The target is a nitroreductase family deazaflavin-dependent oxidoreductase from Acidimicrobiia.

Target sequence: MGAFDFKAKPKGFFKWLLHVPTWLYRARLGFAFSKRFLMIEHRGRRSGNLYRTVLEVAGRNPEANEWIVTSGTGPNADWYRNIAAGGVDGVWIGSKRHHANVRFLDPTEAAGVMRRYEQEHPKTAAKLMESMGVSHDGTDEGRIEMMTKIPMVAIAIT

Starting minibinder sequence: DEEREIIERLFFVAIVLAKFLGSDELAALLAFLHQRSQDNGFTPEEVAERISELFEEYEESARQ

All structures and binding changes here are computed predictions, not measurements.

## Mutant 1: A14Y

Does A14Y give the binder better affinity than the starting design, our first incumbent? No, predicted affinity is far poorer. The helix 1 alanine rests against target F14, and with tyrosine no reliable complex emerges. The ring probably has too little room.

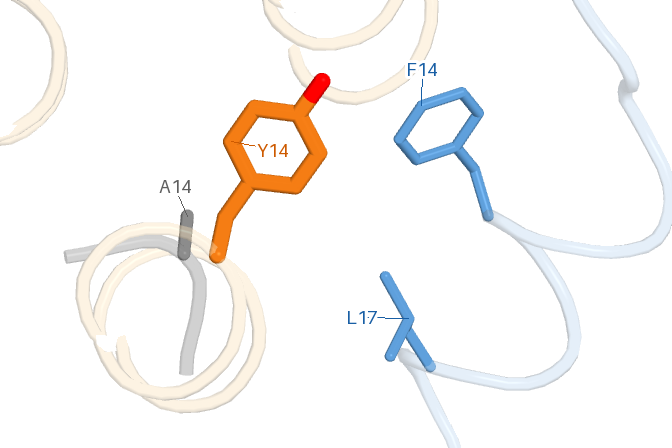
A14Y beside target F14 and L17, with the old side chain gray, the new one orange and target residues blue. In every panel, a dashed line is a polar contact in that particular model; the text counts only contacts that most of the models share.

## Mutant 2: S52D

If built, would the S52D mutant beat the incumbent at binding? Probably not; it is predicted to fall short. The helix 3 serine hydrogen-bonds to the target backbone at P10 and K11. Aspartate bonds instead to the backbone from F13 to K15 and forms a salt bridge with target K9. Helix 1 meanwhile loses contacts with target L17 and L18, which may outweigh those gains.

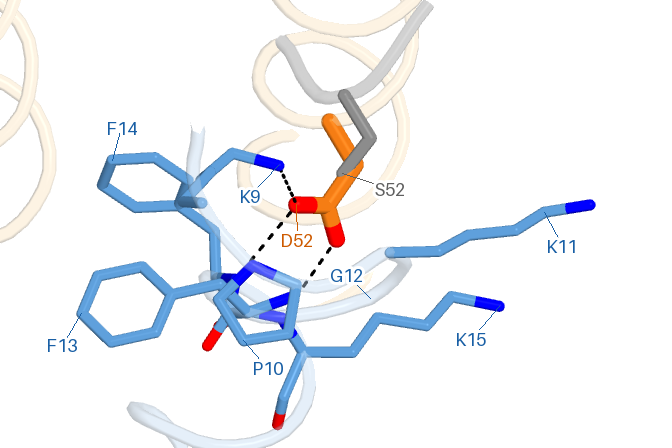
S52D with the target stretch from K9 to K15.

## Mutant 3: E56Y

Does the E56Y mutant outperform the incumbent at binding? No, they perform alike in the model. The helix 3 glutamate touches target P10, whereas tyrosine finds no lasting partner, so that contact appears dispensable.

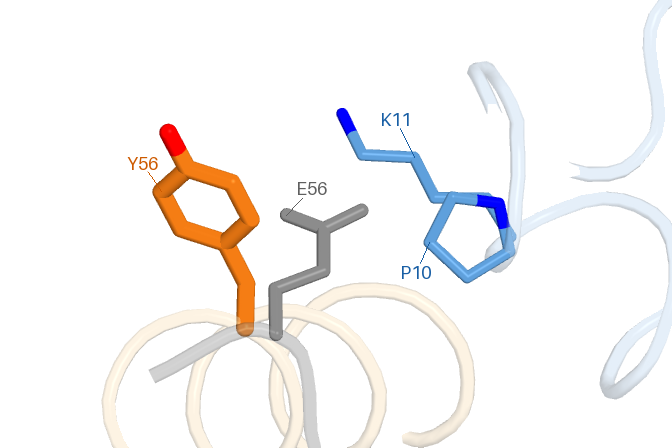
E56Y with target P10 and K11.

## Mutant 4: R9Y

Does R9Y favor binding or disfavor it? Neither, the prediction suggests. The helix 1 arginine lies against target T22 and Y25, and tyrosine keeps only Y25. Binder I6 also picks up Y25 while contacts with target L18 disappear, so gains and losses may cancel.

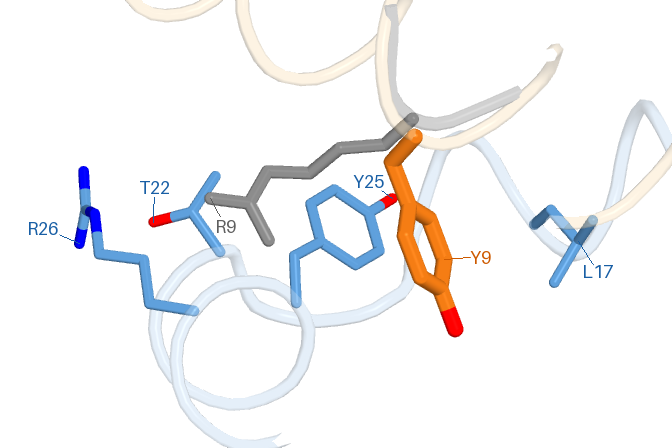
R9Y with target L17, T22, Y25 and R26.

## Mutant 5: A28Y

What is the call on A28Y: keep, cut or indifferent? Cut; predicted binding worsens greatly. The helix 2 alanine sits against target L128, and the mutant cannot be placed with confidence. As at binder position 14, the fit seems too close for a large ring.

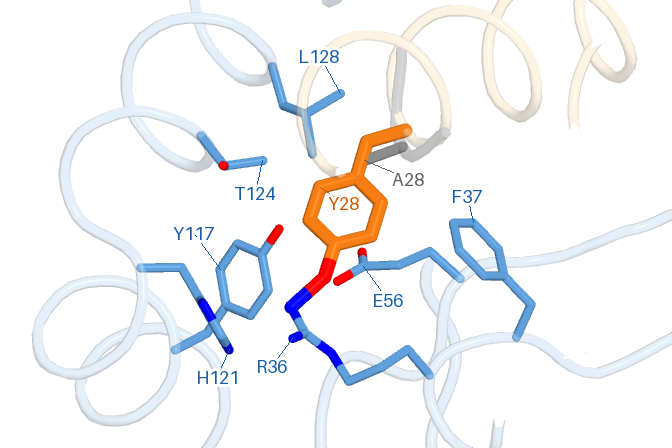
A28Y among target residues including F37, T124 and L128.

## Mutant 6: E49Q

Does E49Q give better affinity than the incumbent has? No, computed affinity is about equal. The helix 3 glutamate forms a salt bridge with target K11, while glutamine makes no persistent contact. That bridge seems to add little, as is common when water competes for the charges.

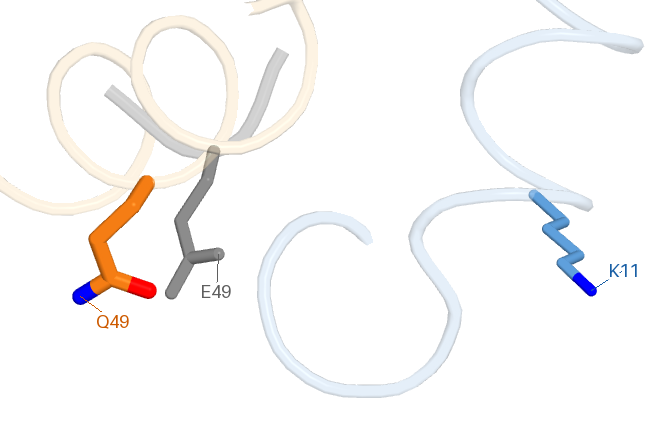
E49Q with target K11.

## Mutant 7: K19L

Would the K19L mutant, once made, beat the incumbent at binding? Most likely, yes: it is predicted to bind better and becomes the incumbent. The helix 1 lysine touches target F37, and leucine reaches both F33 and F37. A nonpolar side chain plausibly suits these aromatic rings better than a charged one.

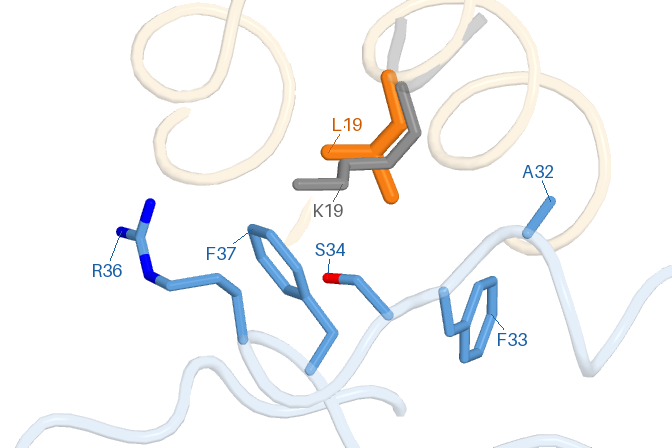
K19L near target F33, S34, R36 and F37.

## Mutant 8: R36P

Does adding R36P let the binder outperform the K19L incumbent? No, it is predicted to underperform by a wide margin. The binder's arginine only grazes target T73. Proline makes fuller contact there, but binder E25 loses its salt bridge to target K127, and binder Q35 its hydrogen bond to target G72. Proline lacks a backbone NH and probably distorts helix 2, which carries all these binder residues.

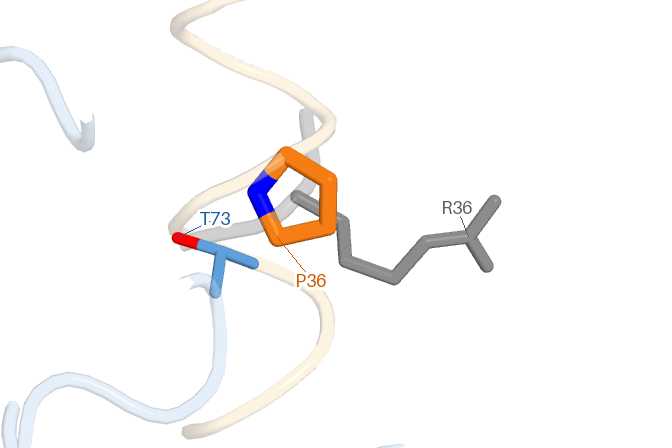
Binder replacement R36P with target T73.

## Mutant 9: F32R

Does F32R favor binding or disfavor it? It disfavors it in the model. The helix 2 phenylalanine nestles against target G72, T73, S131 and M132. Arginine keeps M132 and hydrogen-bonds to S131 but gives up G72 and T73. Polar bonds apparently cannot make up for the ring's broad packing.

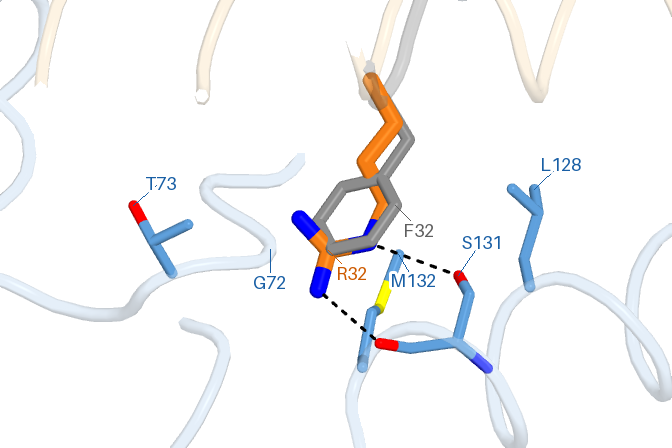
F32R with target G72, T73, S131 and M132.

## Mutant 10: R9L

Keep, cut or indifferent on R9L? Indifferent; predicted binding is flat, and the incumbent stays. Arginine touches target Y25 and hydrogen-bonds to T22, but lies near the target's positive R26. Leucine contacts target Y25 and L29, while binder E5 gains a salt bridge to R26. The trade looks even.

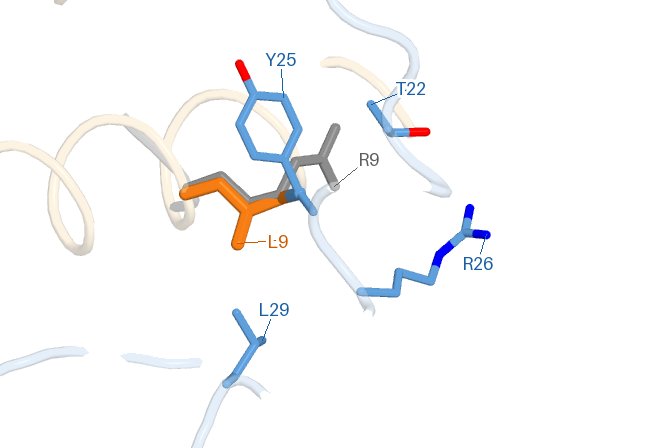
R9L with target T22, Y25, R26 and L29.

## Mutant 11: I15L

Does I15L improve on the incumbent's affinity? No, modelled affinity is poorer. The helix 1 isoleucine meets target F33 and V54, whereas leucine meets F37. Binder R4 and E8 also lose interactions with target L50 and R52. Since the two side chains are isomers, shape probably matters here.

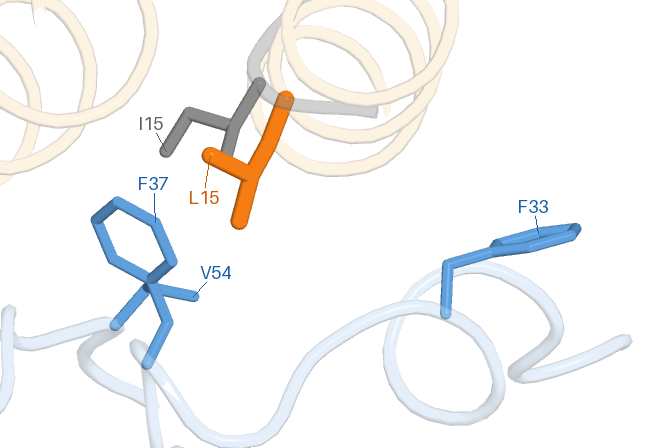
I15L with target F33, F37 and V54.

## Mutant 12: H34Q

Assuming the H34Q mutant were built, would it beat the incumbent? Most likely, yes, with far better predicted binding. The helix 2 histidine touches target T53 and hydrogen-bonds to the backbone of V54. Glutamine keeps both interactions and adds a bond to the backbone of R52. Its amide can donate and accept together, which likely suits this target strand. The incumbent now carries K19L+H34Q.

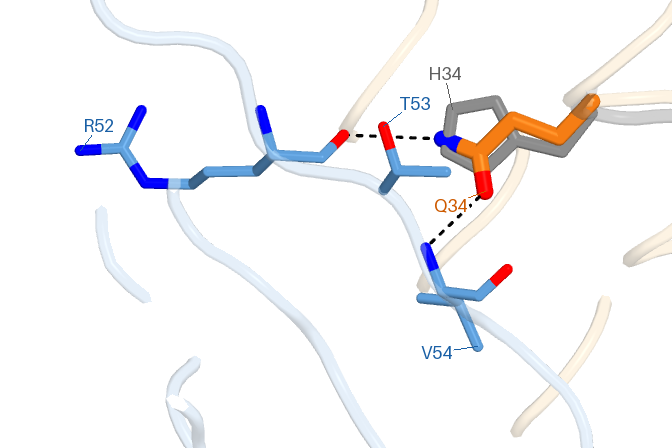
H34Q with target R52, T53 and V54.

## Mutant 13: V13T

Does the V13T mutant outperform this incumbent? No, it underperforms severely in the prediction. The helix 1 valine contacts target L17, and threonine yields no dependable bound arrangement. The sizes are similar, so the likely cost is a hydroxyl in a nonpolar contact.

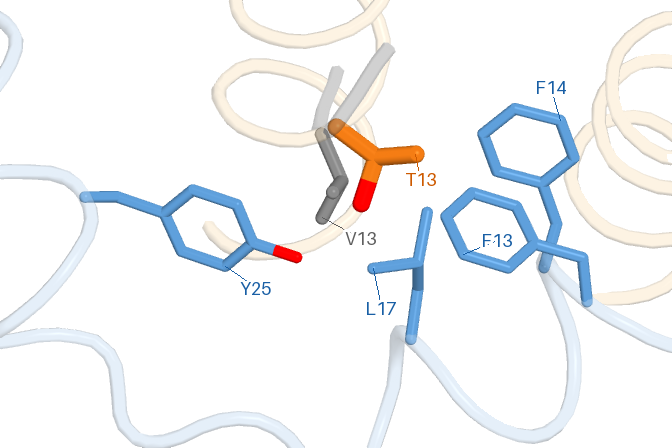
V13T with target F13, F14, L17 and Y25.

## Mutant 14: F12I

Is binding favored or disfavored by F12I? Disfavored, as computed. In the incumbent, this helix 1 phenylalanine touches target F31. Isoleucine touches target Y25 and F33 instead, and the contact with target L128 passes from binder A28 to L29. The flat ring may seat the binder better than a branched chain.

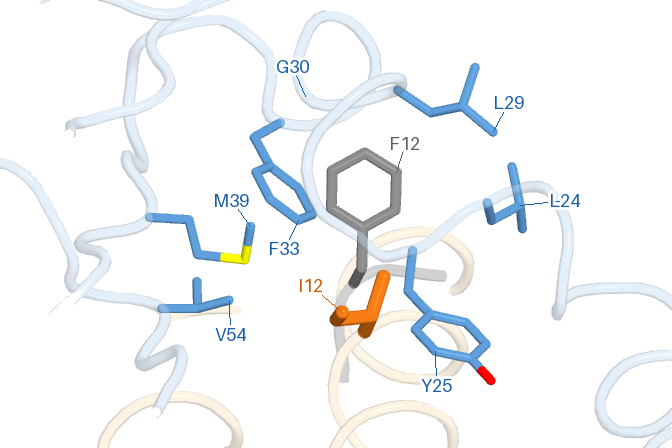
F12I among target residues including Y25, L29 and F33.

## Mutant 15: R9D

Is R9D one to keep, one to cut, or indifferent? Cut; predicted binding drops sharply. Arginine lies along target Y25, while aspartate touches T22 instead. Tyrosine and leucine both retained Y25 and were tolerated, suggesting that this position needs nonpolar surface against that ring more than positive charge.

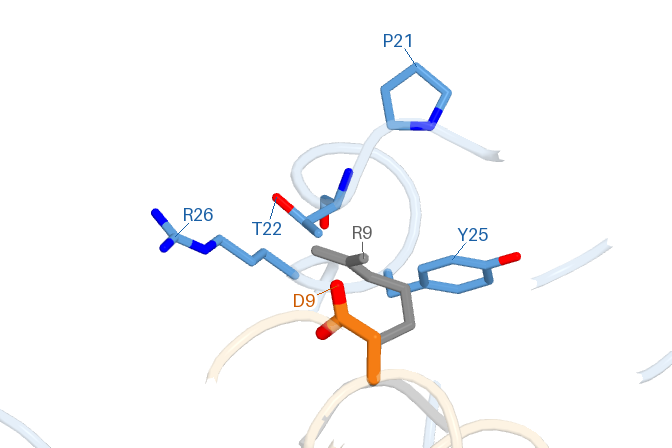
R9D with target P21, T22, Y25 and R26.

## Mutant 16: A48E

Does A48E bring better affinity than the incumbent's? No, expected affinity is far poorer. This helix 3 alanine has no stable target contact in the incumbent, and the mutant's placement is uncertain, so contacts do not explain the loss. In the starting design it adjoins target F14 and K15, where a larger, charged group may not fit.

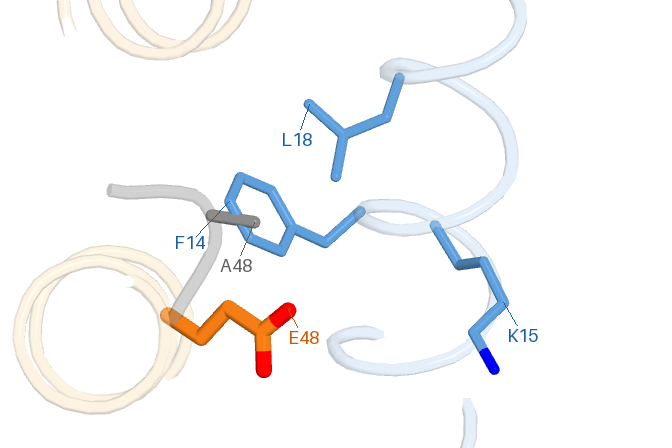
A48E with target F14, K15 and L18.

## Mutant 17: I15T

If made, would the I15T mutant beat the incumbent? Probably not; it is predicted to fall far short. Isoleucine presses against target V54, and with threonine the model finds no convincing complex. Together with I15L, this suggests that both isoleucine's shape and its nonpolar bulk count.

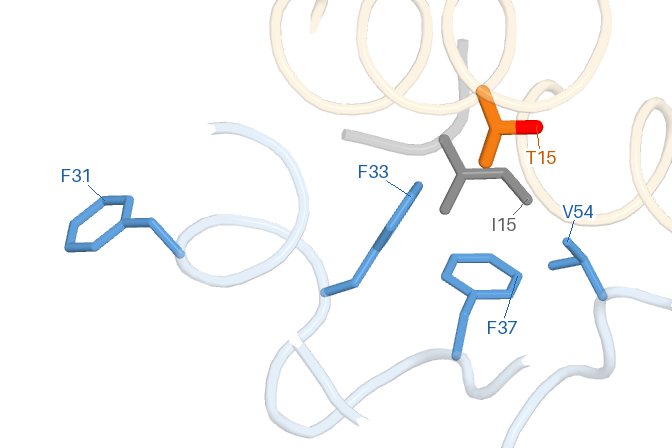
I15T with target F31, F33, F37 and V54.

## Mutant 18: L29E

Does the L29E mutant outperform the incumbent? No, their predicted binding is alike, and leucine stays. Both side chains reach from helix 2 to target K127, and glutamate adds a hydrogen bond to target S131. The position seems to accept either chemistry.

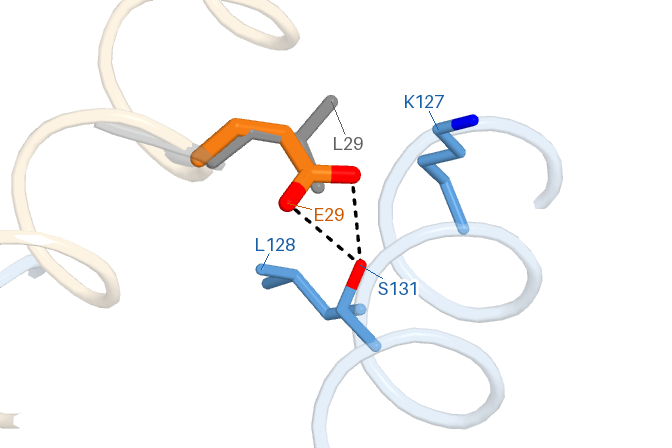
Binder replacement L29E with target K127, L128 and S131.

## Mutant 19: I51G

Does I51G favor binding or disfavor it? It strongly disfavors it in the model. Both residues merely brush target F14, though the mutant loses the bond from binder Q34 to target R52. Glycine may loosen helix 3 and the binder's core, disturbing the interface indirectly.

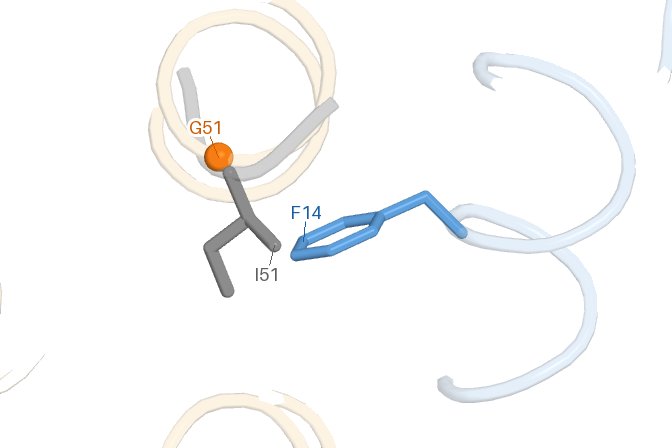
I51G with target F14.

## What the predictions favor

The best design overall is K19L+H34Q, predicted to bind far better than the start and modelled with a confident interface.

Final sequence: DEEREIIERLFFVAIVLALFLGSDELAALLAFLQQRSQDNGFTPEEVAERISELFEEYEESARQ

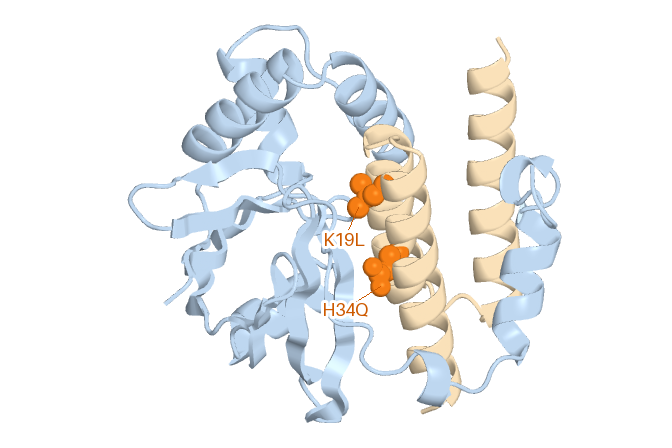
The final complex, with the target pale blue, the binder pale orange and the K19L+H34Q side chains as orange spheres.

The predictions favor a nonpolar face on binder helix 1: phenylalanine at 12, valine at 13, isoleucine at 15 and leucine at 19, meeting target F31, L17, V54 and F37 respectively. Position 9 accepts arginine, leucine or tyrosine against target Y25. On helix 2, they favor phenylalanine at 32 between target T73 and M132, and glutamine at 34 bonding to the target backbone at R52 and V54. Binder E8, D24, Q35, Q38 and D39 supply further polar contacts, though none was tested.

The replacements tried at binder positions 29, 49 and 56 make little predicted difference. The changes to avoid are large side chains in place of alanines 14, 28 and 48, threonine at 13 or 15, aspartate at 9 or 52, arginine at 32, and helix-weakening residues such as proline at 36 or glycine at 51.